# Nanobody variants against a YciI family protein

The nanobody covered a largely helical surface of a YciI family protein from the Acinetobacter calcoaceticus/baumannii complex. This surface mixed hydrophobic side chains with acidic and neutral polar ones.

Target sequence: MYVINLTYNKPMSEVNALFDVHIEWVQKYLDNGIFIAAGSKSPRNGGVILTKSIPSEELDQILMEDPYQQVADYLVINVDITLVNEGFSELNRI

Starting nanobody sequence: QVQLQESGGGLVQAGGSLRLSCAASGSFTSPYTMGWYRQAPGKQREFVAISTSSITYAAGSVKGRFTISRDNAKNTVYLQMNSLEPEDTAVYYCNVFYNKKDYWGQGTQVTVSA

Residues were numbered sequentially along each chain, without an antibody numbering scheme. Structures and outcomes alike were computed, with a prediction model's interface score standing in for any assay. Each variant carried one replacement in the binder and was compared with the parent sequence, meaning the best design up to that point.

## The CDR2 loop

The first replacement was Y57→L. The starting design could not be placed reliably on the target, so Y57 had no assignable partners. The variant ranked lower and was also left without a dependable binding mode. Leucine kept hydrophobic character while giving up the ring and hydroxyl, but no contacts were available to explain the result.

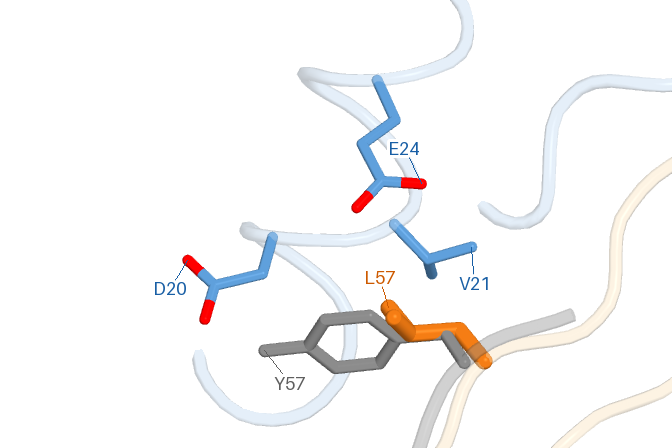
Binder replacement Y57→L with target D20, V21 and E24, showing the old side chain in gray, the new one in orange and target residues in blue. Dashes in these pictures mark polar contacts in a single prediction; a bond that most other predictions lack is treated as absent in the text.

Y57→K put a flexible, positively charged side chain at the same position, again with no defined contacts for the tyrosine. It was predicted to impair binding. The placement remained uncertain, so the cause could not be traced to any interaction.

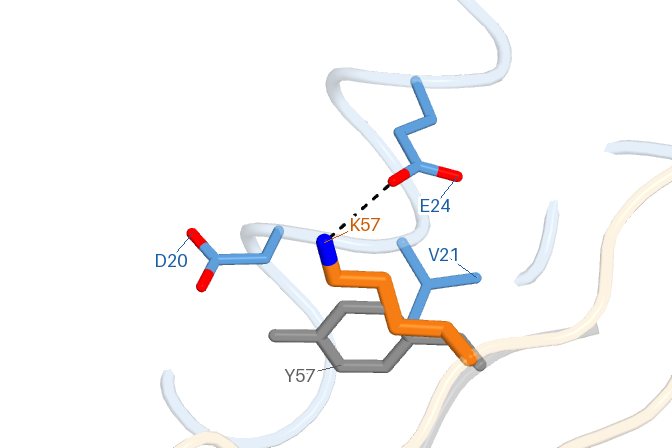
Binder replacement Y57→K with target D20, V21 and E24.

S53→G removed the side chain of a serine whose partners were likewise undefined. This replacement was computed to be favorable, and the variant became the parent sequence. The binder now had a credible placement, with G53 just reaching target E65. So light a contact suggested that the benefit came from extra room or from the backbone conformations open to glycine.

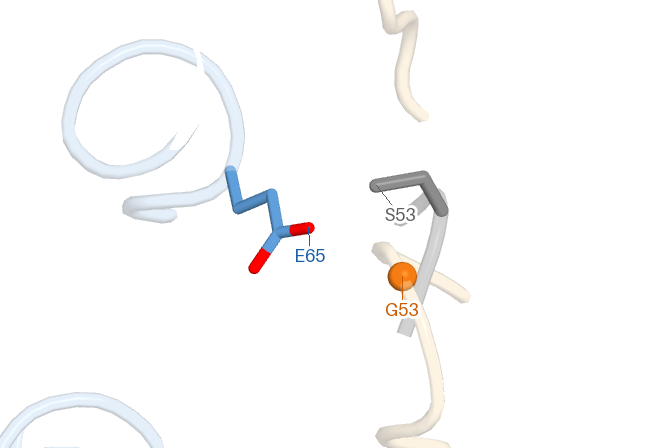
Binder replacement S53→G with target E65.

T52→Q lengthened a residue that hydrogen-bonded to the backbone of target E65 and lay against P67. The variant ranked far lower, and its position on the target became uncertain. Glutamine can also form hydrogen bonds, but its polar group sits farther from the main chain and probably could not reproduce threonine's close approach.

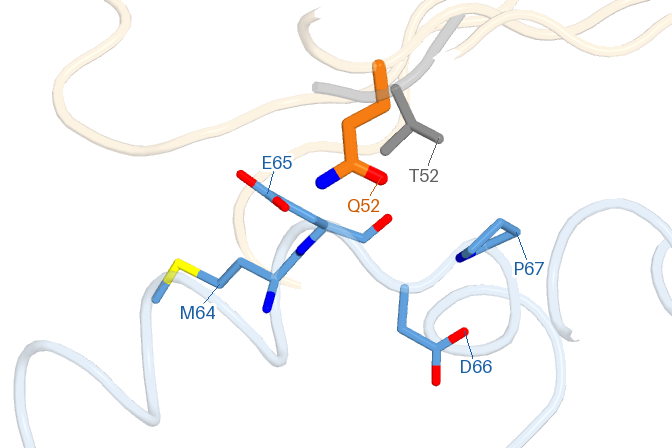
Binder replacement T52→Q with target M64, E65, D66 and P67, the variant overlaid on the earlier design's pose.

## CDR3 and the target glutamines

F97→L replaced an aromatic ring that rested against target Q69 and Q70. The change was expected to hurt binding severely. No reliable complex emerged, suggesting that a branched aliphatic side chain could not supply the broad, flat face that phenylalanine offered the glutamines.

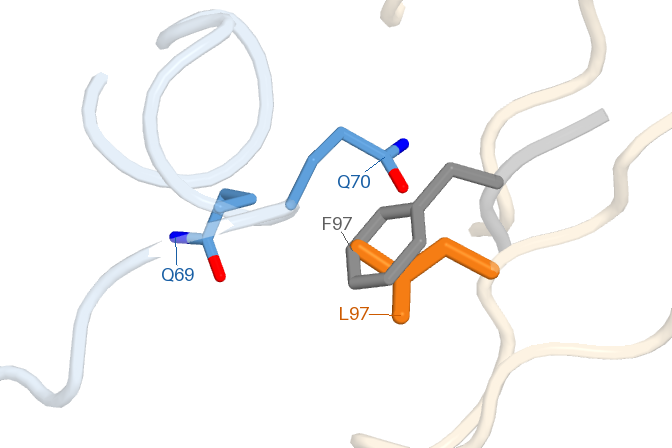
Binder replacement F97→L with target Q69 and Q70.

D102→N neutralized a CDR3 aspartate that only grazed target Q70. The variant was inferior by the score and lacked a well-defined placement. The marginal contact did not explain this. Since the two side chains are similar in shape, the charge or hydrogen-bonding pattern may have mattered, perhaps within the loop itself.

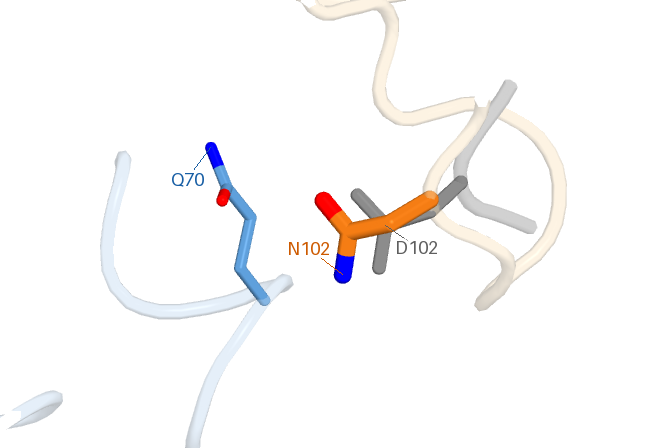
Binder replacement D102→N with target Q70.

## Contacts along both helical segments

G53→R introduced a long, positive side chain where the binder's glycine had skimmed target E65. It was computed to be strongly unfavorable, and the model no longer settled on a binding mode. Although arginine can pair with glutamate, any such attraction was apparently outweighed by added bulk or lost backbone freedom.

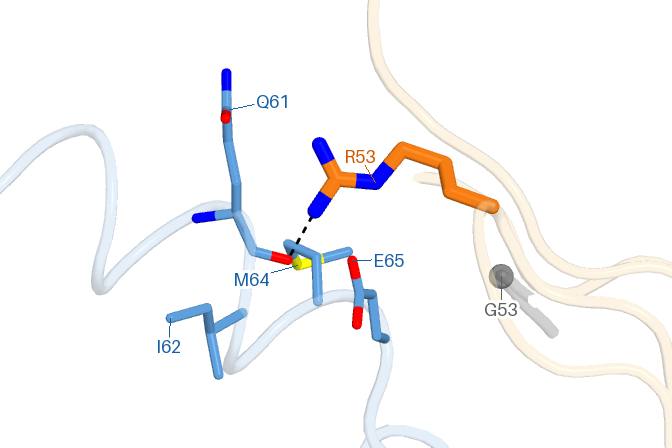
Binder replacement G53→R with target Q61, I62, M64 and E65.

I50→V shortened a CDR2 side chain that made hydrophobic contact with target V21. The variant ranked lower and could not be positioned with confidence. Valine is nonpolar and β-branched like isoleucine, so the likely deficit was reach.

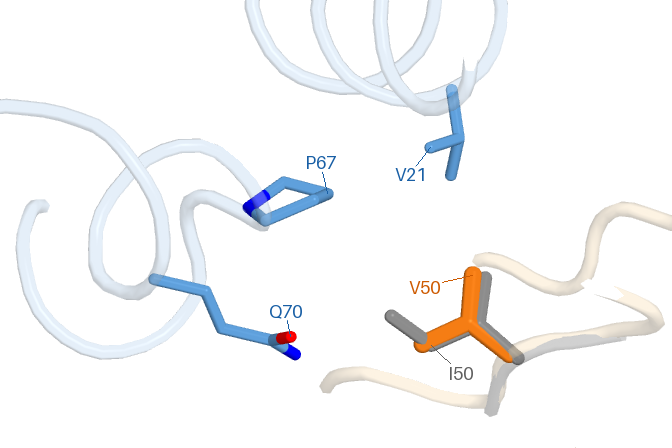
Binder replacement I50→V with target V21, P67 and Q70.

F97→A cut the CDR3 side chain lying against target Q69 and Q70 back to a methyl group. The replacement was predicted to impair binding greatly. As with leucine, the placement became unreliable, consistent with a need for the ring's contact area.

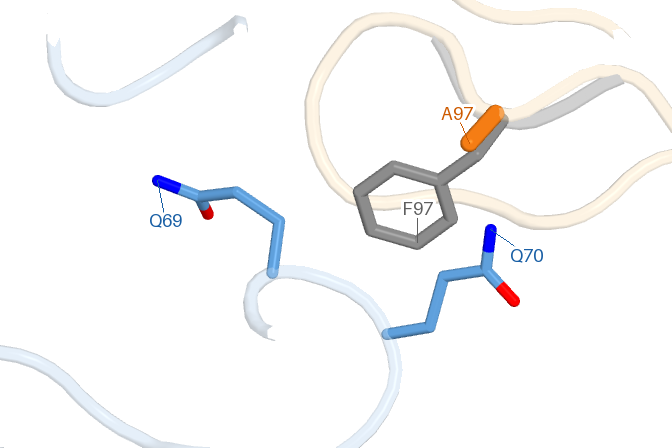
Binder replacement F97→A with target Q69 and Q70, the variant overlaid on the earlier design's pose.

Y57→N altered a tyrosine that, in this parent sequence, hydrogen-bonded to target D20 and leaned on both D20 and V21. The variant was far inferior by the score, with no dependable arrangement of the two chains. Asparagine retained hydrogen-bonding groups but probably lacked the length and nonpolar surface to serve both partners.

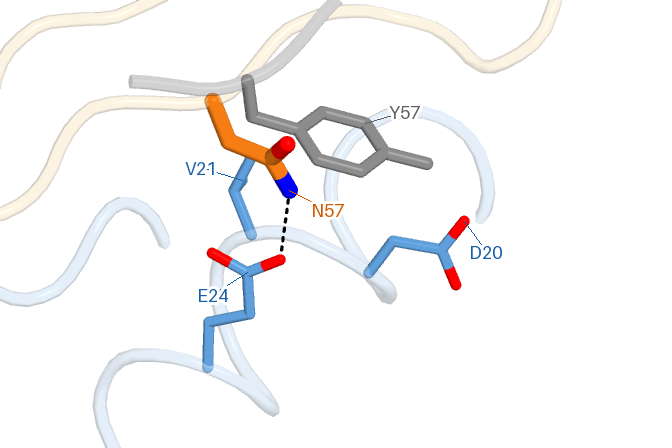
Binder replacement Y57→N with target D20, V21 and E24.

F97→G removed altogether the binder side chain that covered target Q69 and Q70. This was computed to be highly unfavorable, and the complex was again poorly defined. Glycine may have loosened CDR3, but the similar results with leucine and alanine pointed to the missing ring as the common cause.

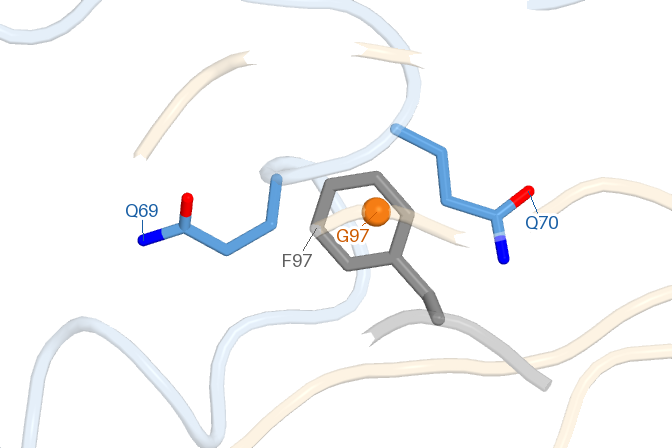
Binder replacement F97→G with target Q69 and Q70.

## The surface around target M64 and E65

I55→T placed a smaller, polar side chain in CDR2 where isoleucine had contacted target E24 and W25. The variant ranked far higher and became the parent sequence, retaining G53. T55 lay against target E65 instead, while binder S54 gained a hydrogen bond to E65 and binder Y57 gained contact with E24. The changed partners suggested that the loop had reseated itself. Threonine probably suited the acidic surroundings better, and the benefit may have been spread across several residues.

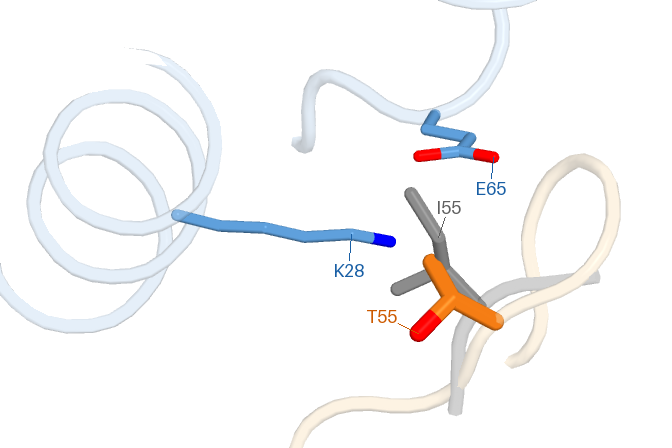
Binder replacement I55→T with target K28 and E65, the old binder overlaid on the new pose.

T33→S removed a methyl group from a CDR1 residue that brushed target M64 and Q70. The change was computed to be about neutral and was not retained. S33 had no persistent partner on the target, implying that threonine's peripheral contacts had contributed little.

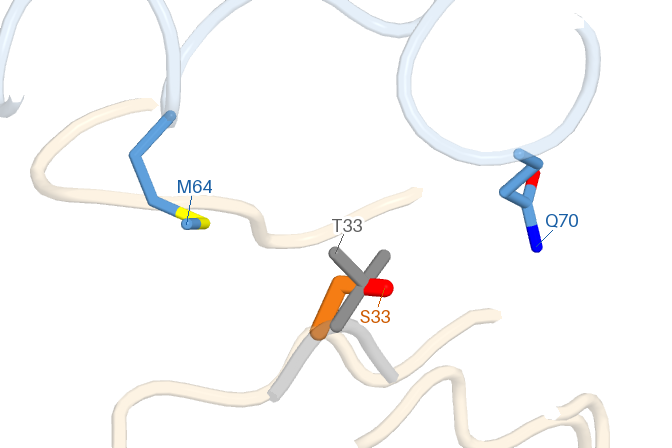
Binder replacement T33→S with target M64 and Q70.

S54→P replaced the binder serine that hydrogen-bonded to target E65. It was expected to hurt binding substantially. Proline made no lasting contact with the target, and M64 lost both its contact with binder P31 and its backbone hydrogen bond with binder T52. Proline has no hydrogen-bond donor and restricts the main chain, so it probably both removed the E65 bond and distorted the loop.

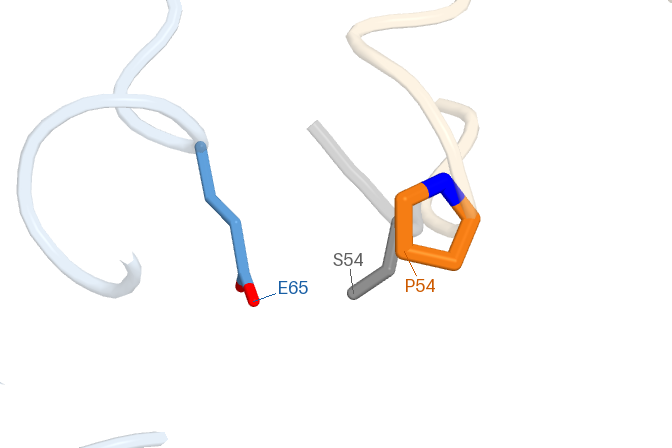
Binder replacement S54→P with target E65.

## Target P67 and its neighbors

I50→N put a polar amide in place of the binder isoleucine, which by now sat against target P67. The variant ranked much lower. N50 made only a glancing contact with target Q70. Binder T52 lost its hydrogen bond to the M64 backbone and its contact with E65, and binder S54 lost its hydrogen bond to E65. Nonpolar contact with the proline ring therefore seemed to help hold the rest of CDR2 in position.

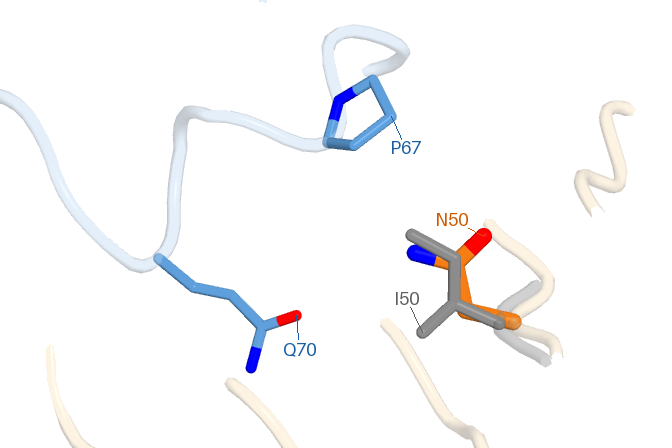
Binder replacement I50→N with target P67 and Q70.

Y57→N was tested again, this time in the parent sequence containing T55. Here the tyrosine contacted target V21, E24, W25 and P67 and hydrogen-bonded to the backbone of E65. The replacement was predicted to impair binding severely, and no trustworthy placement remained. A short amide presumably could not span the two helical segments as tyrosine had. Together with the leucine and lysine variants, this suggested a preference for a large ring with a polar tip.

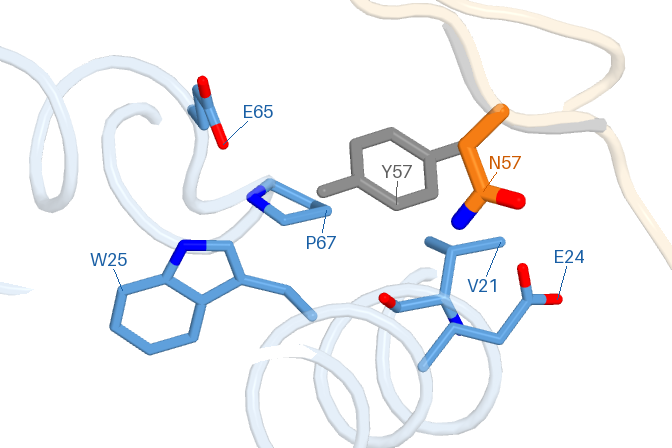
Binder replacement Y57→N with target V21, E24, W25, E65 and P67, the variant overlaid on the earlier design's pose.

A58→Y enlarged the adjacent CDR2 residue, which had been in faint contact with target V21 and E24. The variant was inferior by the score. Y58 only grazed V21, and binder Y57 no longer contacted E24. The added ring apparently found little surface to engage and may have disturbed its neighbor.

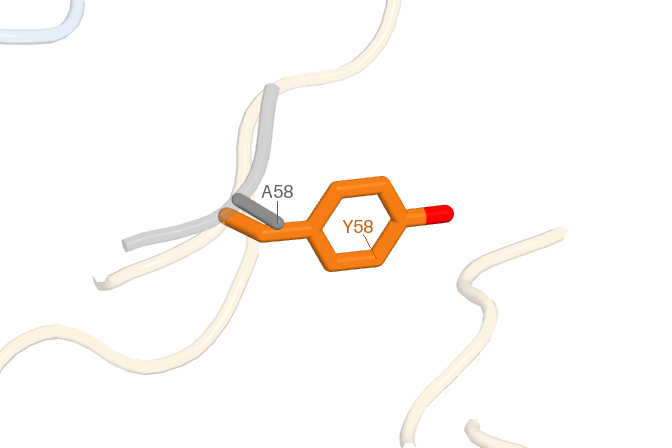
Binder replacement A58→Y, with no target residue near enough to be drawn.

## CDR2 against the M64 to P67 stretch

G53→I introduced a β-branched hydrophobic side chain where the binder's glycine lightly touched target M64 and E65. It was computed to be strongly unfavorable. I53 found no consistent partner, and the interface lost the contact of binder P31 with M64, the hydrogen bond of T52 to the M64 backbone, and the contact of Y57 with target E24. Serine, arginine and isoleucine had now all ranked below glycine despite their different chemistries, which pointed to a constraint on space or backbone shape.

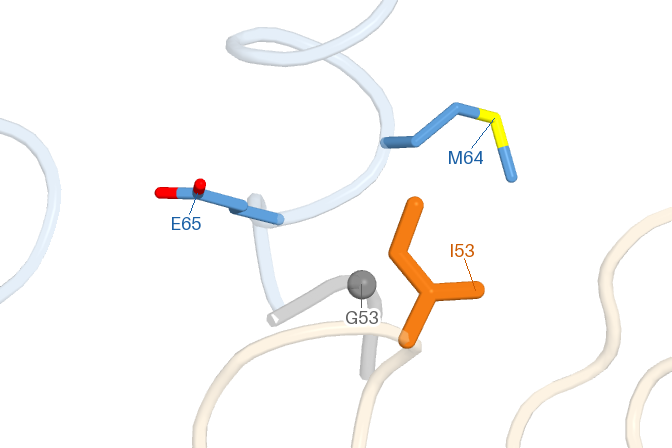
Binder replacement G53→I with target M64 and E65.

I50→L moved the branch point of the binder side chain resting on target P67 without changing its size. This replacement was expected to help binding and was retained. L50 kept the P67 contact, while binder Y57 lost its contact with target E24, which was evidently dispensable here. No new contact explained the gain. Given the results with valine and asparagine, the position seemed to need a nonpolar side chain of sufficient length, and leucine's shape may simply have fitted better.

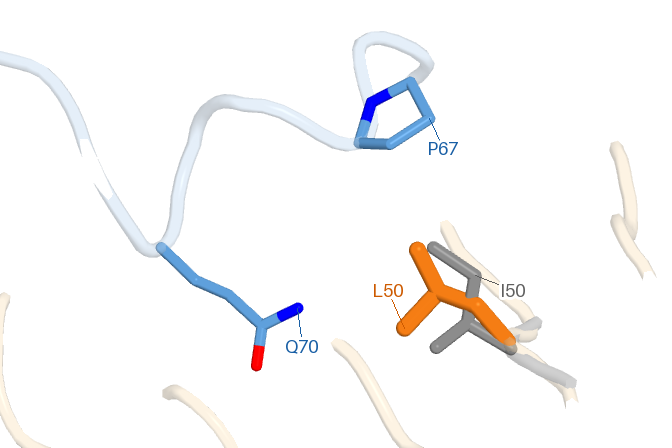
Binder replacement I50→L with target P67 and Q70.

## The assembled interface

The best design overall combined S53→G, I55→T and I50→L, all in CDR2. It ranked far higher than the starting design, although its interface was predicted with only moderate confidence.

Final nanobody sequence: QVQLQESGGGLVQAGGSLRLSCAASGSFTSPYTMGWYRQAPGKQREFVALSTGSTTYAAGSVKGRFTISRDNAKNTVYLQMNSLEPEDTAVYYCNVFYNKKDYWGQGTQVTVSA

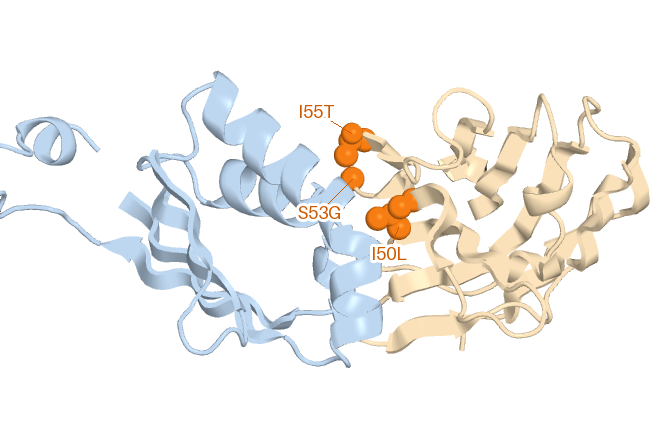
The whole final complex, with the target in pale blue, the binder in pale orange and the side chains that differ from the start as orange spheres.

CDR2 carried much of the modelled interface, and the predictions favored small hydroxyl-bearing residues near target M64 and E65. Binder T52 hydrogen-bonded to the M64 backbone, S54 hydrogen-bonded to E65, and both T52 and T55 lay against E65. Glycine was preferred between them at position 53.

Larger side chains were favored on either side of this polar cluster. Binder L50 met target P67, and Y57 covered V21, W25 and P67 while hydrogen-bonding to the E65 backbone. In CDR3, F97 presented its ring to target Q69 and Q70.

Other contacts were modelled but never tested by replacement. P31 in CDR1 rested on target M64. In the framework, Y37 hydrogen-bonded to target Q70, F47 contacted L18 and V21, and K63 formed a salt bridge with E24.

The predictions argued against glutamine at binder position 52, a side chain at 53, proline at 54, isoleucine at 55, added bulk at 58 and asparagine in place of D102, while position 33 accepted either threonine or serine. They also disfavored a shorter or polar residue at 50 and every tested loss of the ring at 57 or 97. Overall, they favored a compact, polar CDR2 turn against target M64 and E65, supported by leucine at 50, tyrosine at 57 and phenylalanine at 97.